The target is a C-type lysozyme inhibitor domain-containing protein from Enterobacterales.

Target sequence: MRLWGGLVALLMLSPVQAQALSTFTLQCAGRSVMQVSLMGGGMITMAWSGQFYVGHEGGQRHLASGDAVRWFQLQNGDELWRDKARGRDFIAYAGSGRLTPCQAGAEQELKVQPLPRVPG

Starting nanobody, numbered sequentially along the chain: QVQLQESGGGLVQAGGSLRLSCAASGNSLSIYAVGWYRQAPGKERELVASISSDGGTNYADSVKGRFTISRDNAKNTVYLQMNSLKPEDTAVYYCAAARYLLEDSPGGTLVGKAYWGQGTQVTVSS

Predicted complex (target, then binder):
Amino acid sequence: MRLWGGLVALLMLSPVQAQALSTFTLQCAGRSVMQVSLMGGGMITMAWSGQFYVGHEGGQRHLASGDAVRWFQLQNGDELWRDKARGRDFIAYAGSGRLTPCQAGAEQELKVQPLPRVPG
Amino acid sequence: QVQLQESGGGLVQAGGSLRLSCAASGNSLSIYAVGWYRQAPGKERELVASISSDGGTNYADSVKGRFTISRDNAKNTVYLQMNSLKPEDTAVYYCAAARYLLEDSPGGTLVGKAYWGQGTQVTVSS
Repeated sequence: MRLWGGLVALLMLSPVQAQALSTFTLQCAGRSVMQVSLMGGGMITMAWSGQFYVGHEGGQRHLASGDAVRWFQLQNGDELWRDKARGRDFIAYAGSGRLTPCQAGAEQELKVQPLPRVPG
Repeated sequence: QVQLQESGGGLVQAGGSLRLSCAASGNSLSIYAVGWYRQAPGKERELVASISSDGGTNYADSVKGRFTISRDNAKNTVYLQMNSLKPEDTAVYYCAAARYLLEDSPGGTLVGKAYWGQGTQVTVSS
């Protein structure tokens, strides 16, 4: 006698590749302290004083010295220019035409743990 | 593209004044930071003063209190008023325009693709 309706306790999990999340505070003249998060896939977020904006990393930029820096464009028109190798961060507030120096706090990296794959 | 042309240089006695002009054509200066640079014979070009697109100004220590940079977007022109001139101010003066001004460097360094003028000679005699 075959029992129909067998117990299926299958956890169907997609493989999720671990992505490094990086977060730090950023203190820039003219704005309250921000929390910045660098997400996987080139996404960035910035939050301060009840404001929250998403952005993306674009192609590298170069300072007048020739130093290559990472560049991020935020949806509010701000830009983050990040020279992590030399410990310098700059914000360009939308429409200002200026690169304003910022002080970054200690950067914390988080790892998203992938779920176990269930054999099929 | 923006094209820049300097004018107003010349020979002046120490203690005198000159006003340099940097006139732009081909595009508006209103979206650019503009800097004045100078280069004496046998020396490296140095940033003297700069002005951001929103009007913020920066000066090299050697010219603070003597030089004033200003912009007139309606005339598409940036000026350098040079007062209390000294023989060591003798140089070819160039204007340059770029998208950004870096606030934490002396005189405010320009960042981005730069457009340069041809230069104007300033000679200060003792």

Every structure and binding effect here is a computational prediction, not a measurement.

## Round 1: G56T

The binder's G56, in CDR2, has no steady contact with the target. Were the binder to carry G56T, how would it fare against the starting design?

Likely far better. T56 lies against the target's R98 and hydrogen-bonds to it, and the binder's D54 now rests against that arginine too. Threonine probably helps hold the long, flexible side chain in place. This design becomes the template for the next replacement.

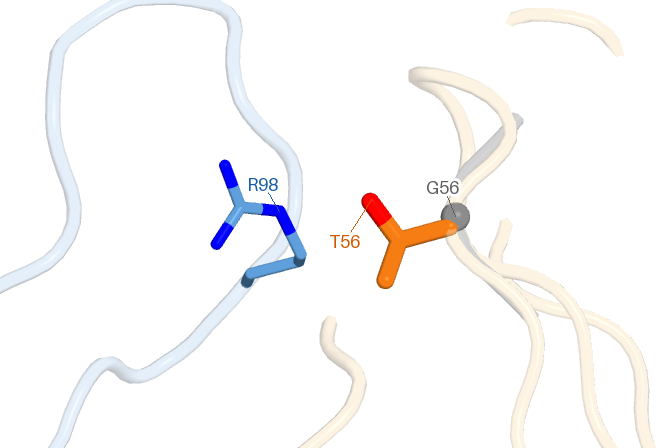
G56T beside the target's R98, with the old side chain in gray, the new in orange and target residues in blue. Dashes in these pictures mark polar contacts in a single prediction; a bond that most other predictions lack is treated as absent in the text.

## Round 2: V111N

The binder's V111, in CDR3, nestles against the target's L63, W81 and L99. What is the expected outcome of V111N?

Probably much weaker binding, with no reliable pose. Asparagine's amide needs hydrogen-bond partners, which this greasy patch seems ill equipped to supply. The template keeps valine.

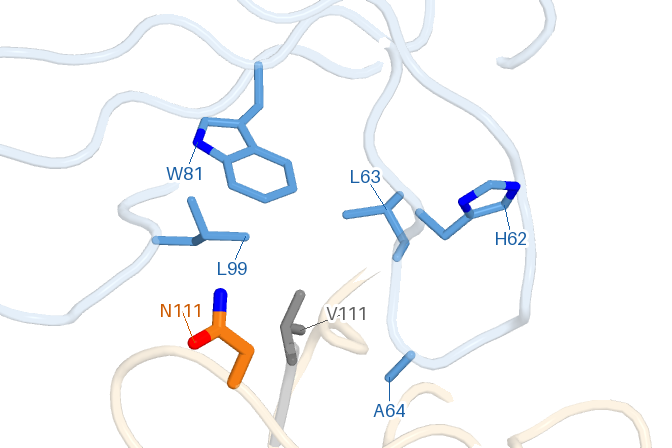
V111N with the target's L63, W81 and L99.

## Round 3: Y100N and L102K

In CDR3, the binder's Y100 hydrogen-bonds to the target's E79 and lies against E79, W81, A92, G97 and L99. The binder's L102 meets the target's F90 and L99. What do Y100N and L102K together do to predicted binding?

Decline, and a steep one, leaving the pose uncertain. Losing the ring could uncover a broad surface, and lysine brings charge to a hydrophobic spot, but we cannot divide the blame. Neither is kept.

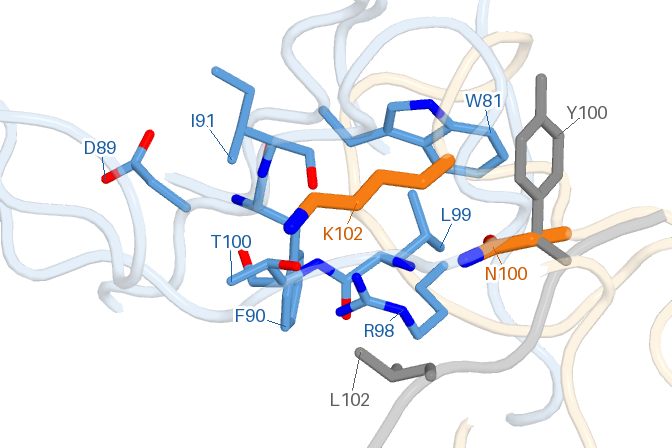
Y100N and L102K, overlaid on the template's pose, near the target's W81, F90 and L99.

## Round 4: T56D and R99Q

The binder's T56 hydrogen-bonds to the target's R98, while its own R99, in CDR3, only grazes the target's G97. Do T56D and R99Q make a better binder?

No, a far worse one is predicted, with no settled placement. Aspartate might pair with an arginine, but it could also repel the binder's D54. Glutamine might alter the loop's shape. Either could be responsible, and the template stands.

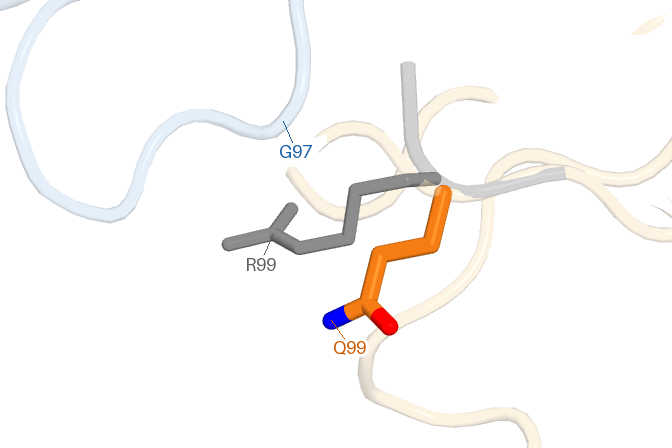
R99Q, overlaid on the template's pose, beside the target's G97.

## Round 5: S52K

The binder's S52, in CDR2, sits against the target's R98. Is S52K tolerated without loss of affinity?

No, predicted affinity falls sharply, and no dependable pose emerges. A long, positive lysine would plausibly both crowd and repel the arginine. Serine stays.

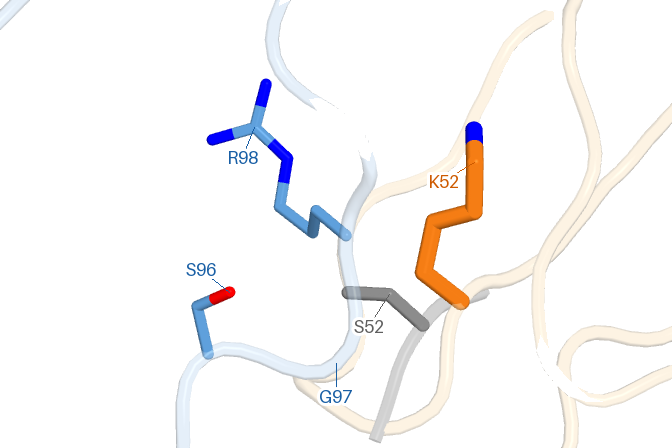
S52K with the target's S96, G97 and R98.

## Round 6: S52N and R99T

Again we have the binder's S52 against the target's R98, and the binder's R99 brushing the target's G97. Compared with the template, does the version with S52N and R99T bind better?

No, predicted binding declines greatly, and the pose is unresolved. Even neutral asparagine may be too large here, though R99T could equally be the cause. Both are dropped.

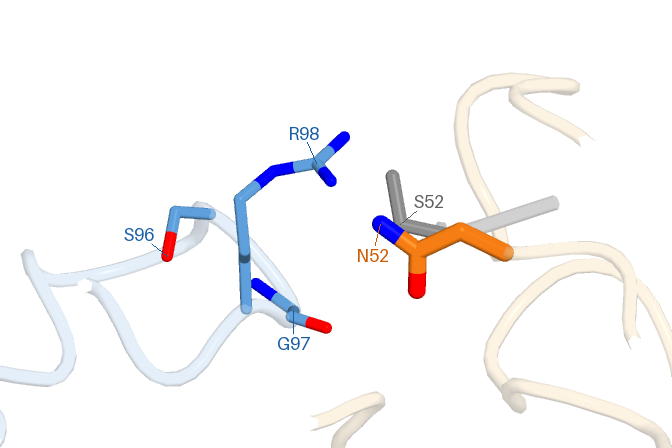
S52N with the target's S96, G97 and R98.

## Round 7: D54W

The binder's D54, in CDR2, touches the target's S96 and forms a salt bridge with its R98. Were the binder to carry D54W, how would it fare?

Likely far worse, with no convincing docked arrangement. Tryptophan can stack on arginine, but here it probably cannot repay the lost charge pairing. The template keeps aspartate.

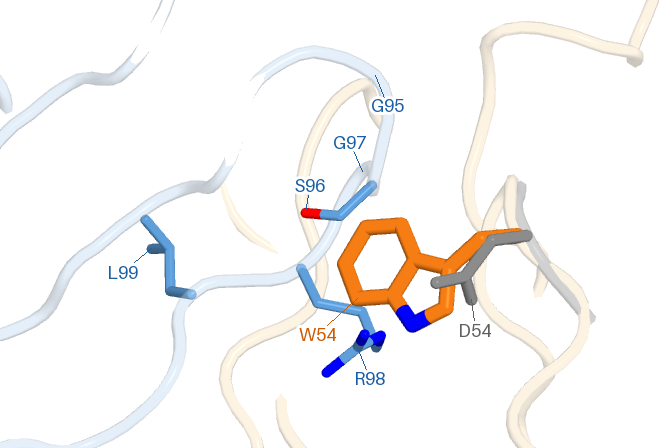
D54W, overlaid on the template's pose, near the target's S96 and R98.

## Round 8: Y100W

The binder's Y100 spreads its ring over the target's W81, A92, G97 and L99 and offers its hydroxyl to E79. What should we expect from Y100W?

Probably greatly diminished binding, without a trustworthy pose. Tryptophan is still aromatic, but it is wider and holds its hydrogen-bond donor elsewhere, so it may fit neither the space nor the glutamate. Tyrosine remains.

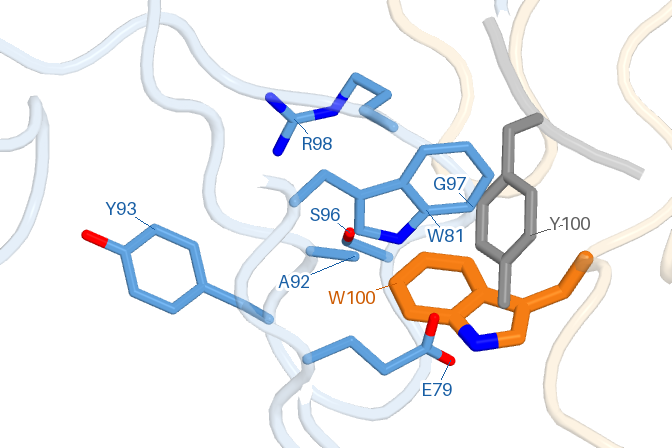
Y100W, overlaid on the template's pose, among the target's E79, W81 and A92.

## Round 9: Y100F

Now remove only the hydroxyl through which the binder's Y100 bonds to the target's E79. What verdict describes the predicted effect of Y100F?

Decline, though milder than with tryptophan. F100 touches the same target residues but loses the hydrogen bond. In CDR2, S53 also loses its bond to the backbone of the target's S96, and D54 fits less closely against R98. The ring seems enough to hold the pose, with the hydroxyl strengthening it. The template is unchanged.

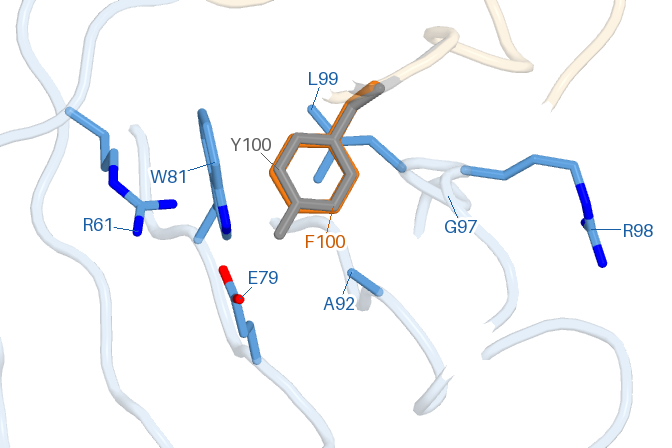
Y100F among the target's E79, W81, A92 and L99.

## Round 10: L110V

The binder's L110, in CDR3, makes only glancing contact with the target's A64. Does L110V make a better binder?

No, the prediction is a much worse one, with no clear pose. So faint a contact does not explain this; perhaps leucine supports the loop's own shape. It stays.

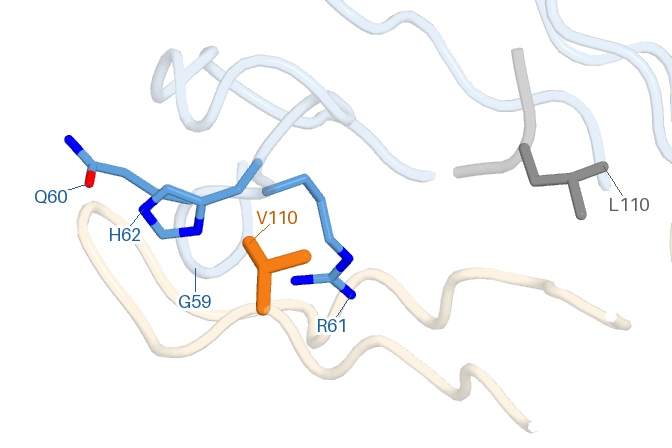
L110V, overlaid on the template's pose, near the target's Q60, R61 and H62.

## Round 11: L101V and V111I

The binder's L101, in CDR3, forms backbone hydrogen bonds with the target's G97 and L99. The binder's V111 meets the target's L63, W81 and L99. Are L101V and V111I tolerated together?

No, much of the predicted affinity is lost, along with any firm pose. Valine branches next to the backbone and might disturb the pairing, while isoleucine might overfill its space. This round cannot separate them, and neither is kept.

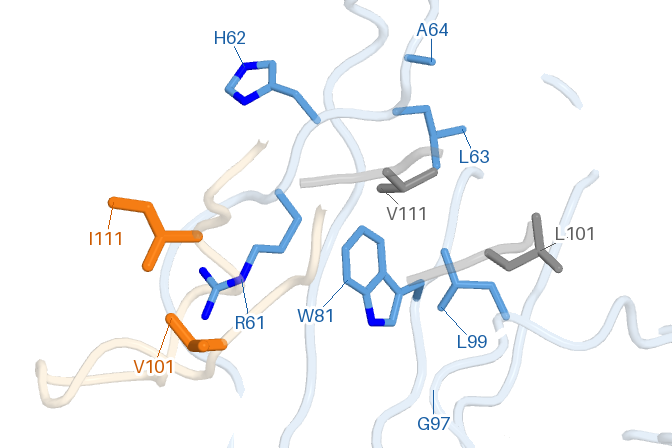
L101V and V111I, overlaid on the template's pose, near the target's L63, W81, G97 and L99.

## Round 12: L101M and L102M

The binder's L101 pairs through its backbone with the target's G97 and L99, and L102 lies against the target's F90 and L99. Compared with the template, do L101M and L102M improve binding?

Yes, predicted binding plainly improves. M101 keeps the backbone bonds and adds contact with the target's R98, while M102 keeps leucine's partners. The binder's E103 also settles against the target's T100, and its D104 against the target's P101. Flexible, unbranched methionines may let the loop sit closer, though neither earns the credit alone. This is the new template.

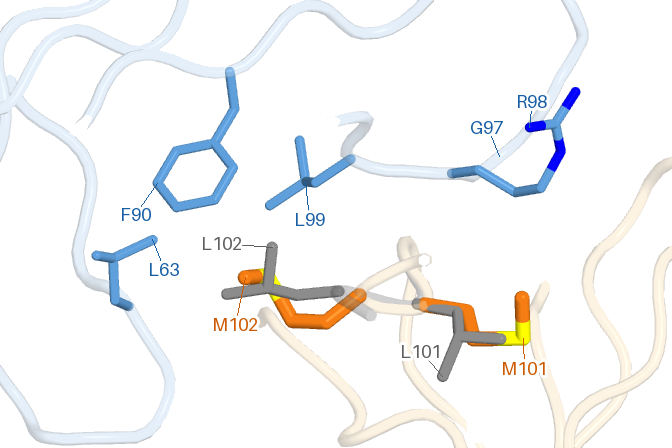
L101M and L102M with the target's F90, G97, R98 and L99.

## Round 13: E103L

The binder's E103, in CDR3, forms a salt bridge with the target's R98, a backbone bond with L99 and a hydrogen bond with T100. How would a binder carrying E103L fare?

Likely far worse, and it cannot be placed reliably. Leucine could keep the backbone bond, but the side chain's polar interactions would go, which probably accounts for the loss. Glutamate stays.

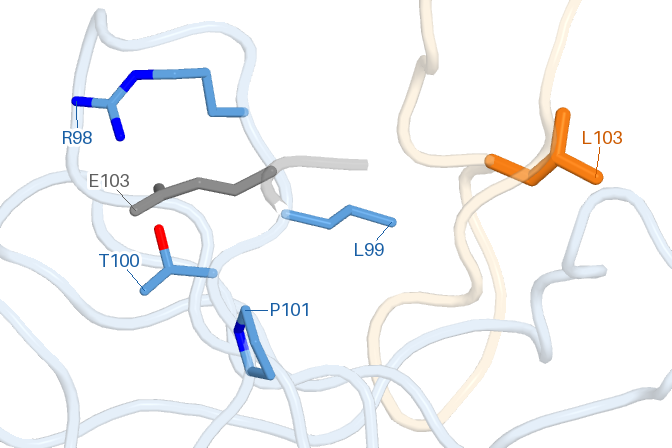
E103L, overlaid on the template's pose, beside the target's R98, L99 and T100.

## Round 14: D104E

The binder's D104, in CDR3, rests against the target's P101. What outcome do we expect from D104E?

Probably much poorer binding, with the pose in doubt. The charge is the same, and the proline contact offers little explanation, although the shorter side chain may suit the loop's turn. The template keeps D104.

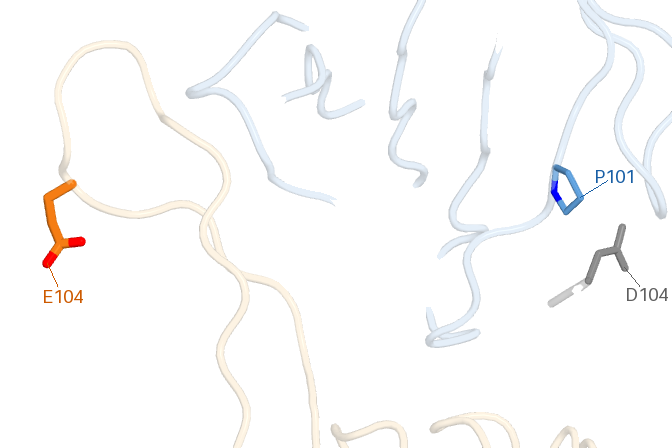
D104E, overlaid on the template's pose, beside the target's P101.

## Round 15: M101V

The binder's M101 touches the target's R98 and bonds through its backbone to G97 and L99. What is the predicted consequence of M101V?

Decline, a large one, with no secure pose. Leucine and methionine both support the pairing, so valine's short reach or early branching is the likely trouble. It may have been enough to sink round 11 too. Methionine remains.

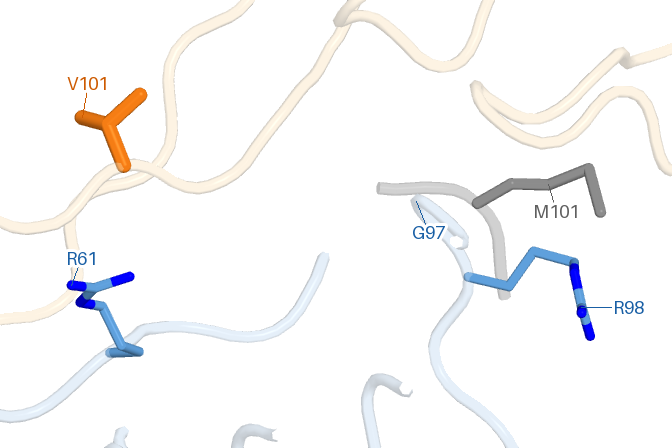
M101V, overlaid on the template's pose, near the target's G97 and R98.

## Round 16: E103R

Return to the binder's E103, which pairs its charge with the target's R98 and hydrogen-bonds to L99 and T100. Does E103R make a better binder?

No, a far worse one is predicted, lacking a credible pose. Arginine would face another positive charge. Since neutral leucine also fares badly, losing the carboxylate may be harm enough. The template stands.

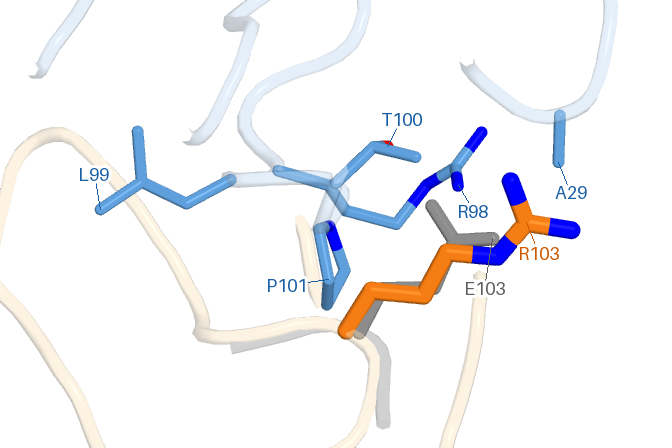
E103R with the target's R98, L99 and T100.

## Round 17: Y100M

The binder's Y100 still bonds to the target's E79 and covers W81, A92, G97 and L99. Is Y100M tolerated without loss of affinity?

No, predicted affinity drops heavily, and the placement becomes uncertain. Methionine has neither the flat ring nor the hydroxyl, which suggests that hydrophobicity alone is insufficient here. Tyrosine is kept.

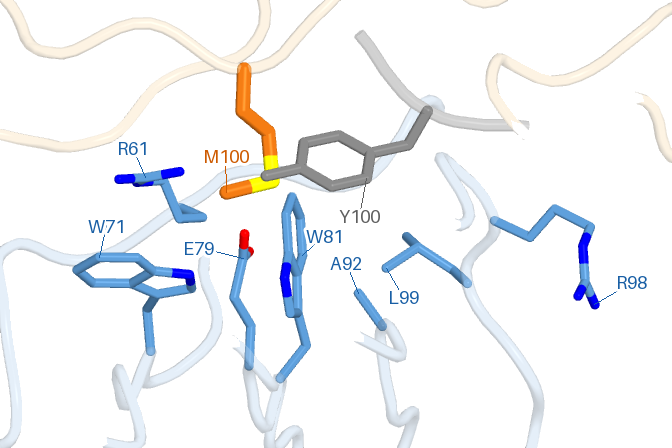
Y100M, overlaid on the template's pose, among the target's E79, W81, A92 and L99.

## Round 18: D54R and D104G

The binder's D54 forms a salt bridge with the target's R98 and a backbone bond with S96. The binder's D104 touches the target's P101. Does the version with D54R and D104G bind better than the template?

No, predicted binding is far weaker, although a pose persists. R54 touches the target's S96 and bonds to the backbone of G95, but the salt bridge is gone, and G104 scarcely reaches the proline. The binder's S52 loses contact with R98, and S53 its bond to S96. The binder's Y100 gains contact with R98 but lies less closely against E79. Charge reversal is a plausible cause, though glycine may contribute. Neither is kept.

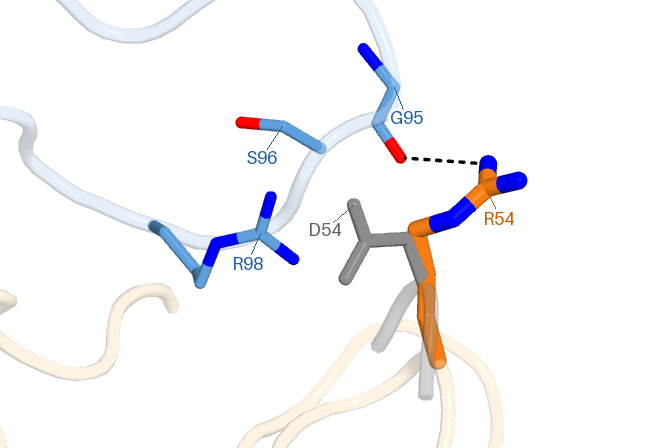
D54R with the target's G95, S96 and R98.

## What the target wants

The best design is the template from round 12, carrying G56T, L101M and L102M. It is predicted to bind far better than the starting design, with moderate confidence in the modelled interface.

Final sequence: QVQLQESGGGLVQAGGSLRLSCAASGNSLSIYAVGWYRQAPGKERELVASISSDGTTNYADSVKGRFTISRDNAKNTVYLQMNSLKPEDTAVYYCAAARYMMEDSPGGTLVGKAYWGQGTQVTVSS

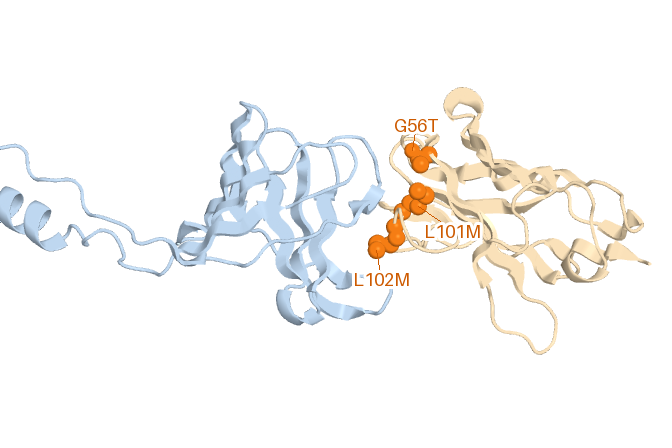
The final complex, with the target in pale blue, the binder in pale orange and side chains that differ from the start as orange spheres.

The predictions favor surrounding the target's R98 with the binder's acidic D54 and E103, a small S52 and a hydrogen-bonding T56. They favor backbone pairing from binder positions 101 and 103 along the target's G97 and L99, with methionine at 101 and 102 preferred as a pair over leucine.

On the target's hydrophobic face, around W81, F90 and L99, they favor the binder's compact V111, a nonpolar residue at 102, and tyrosine at 100, whose ring covers the surface while its hydroxyl reaches the target's E79.

They argue against positive charge near the target's R98, bulk at binder positions 52 and 54, valine at 101 and a polar residue at 111. They also favor leaving the binder's L110 and D104 alone, since even conservative replacements at these lightly touching positions carry a large predicted cost.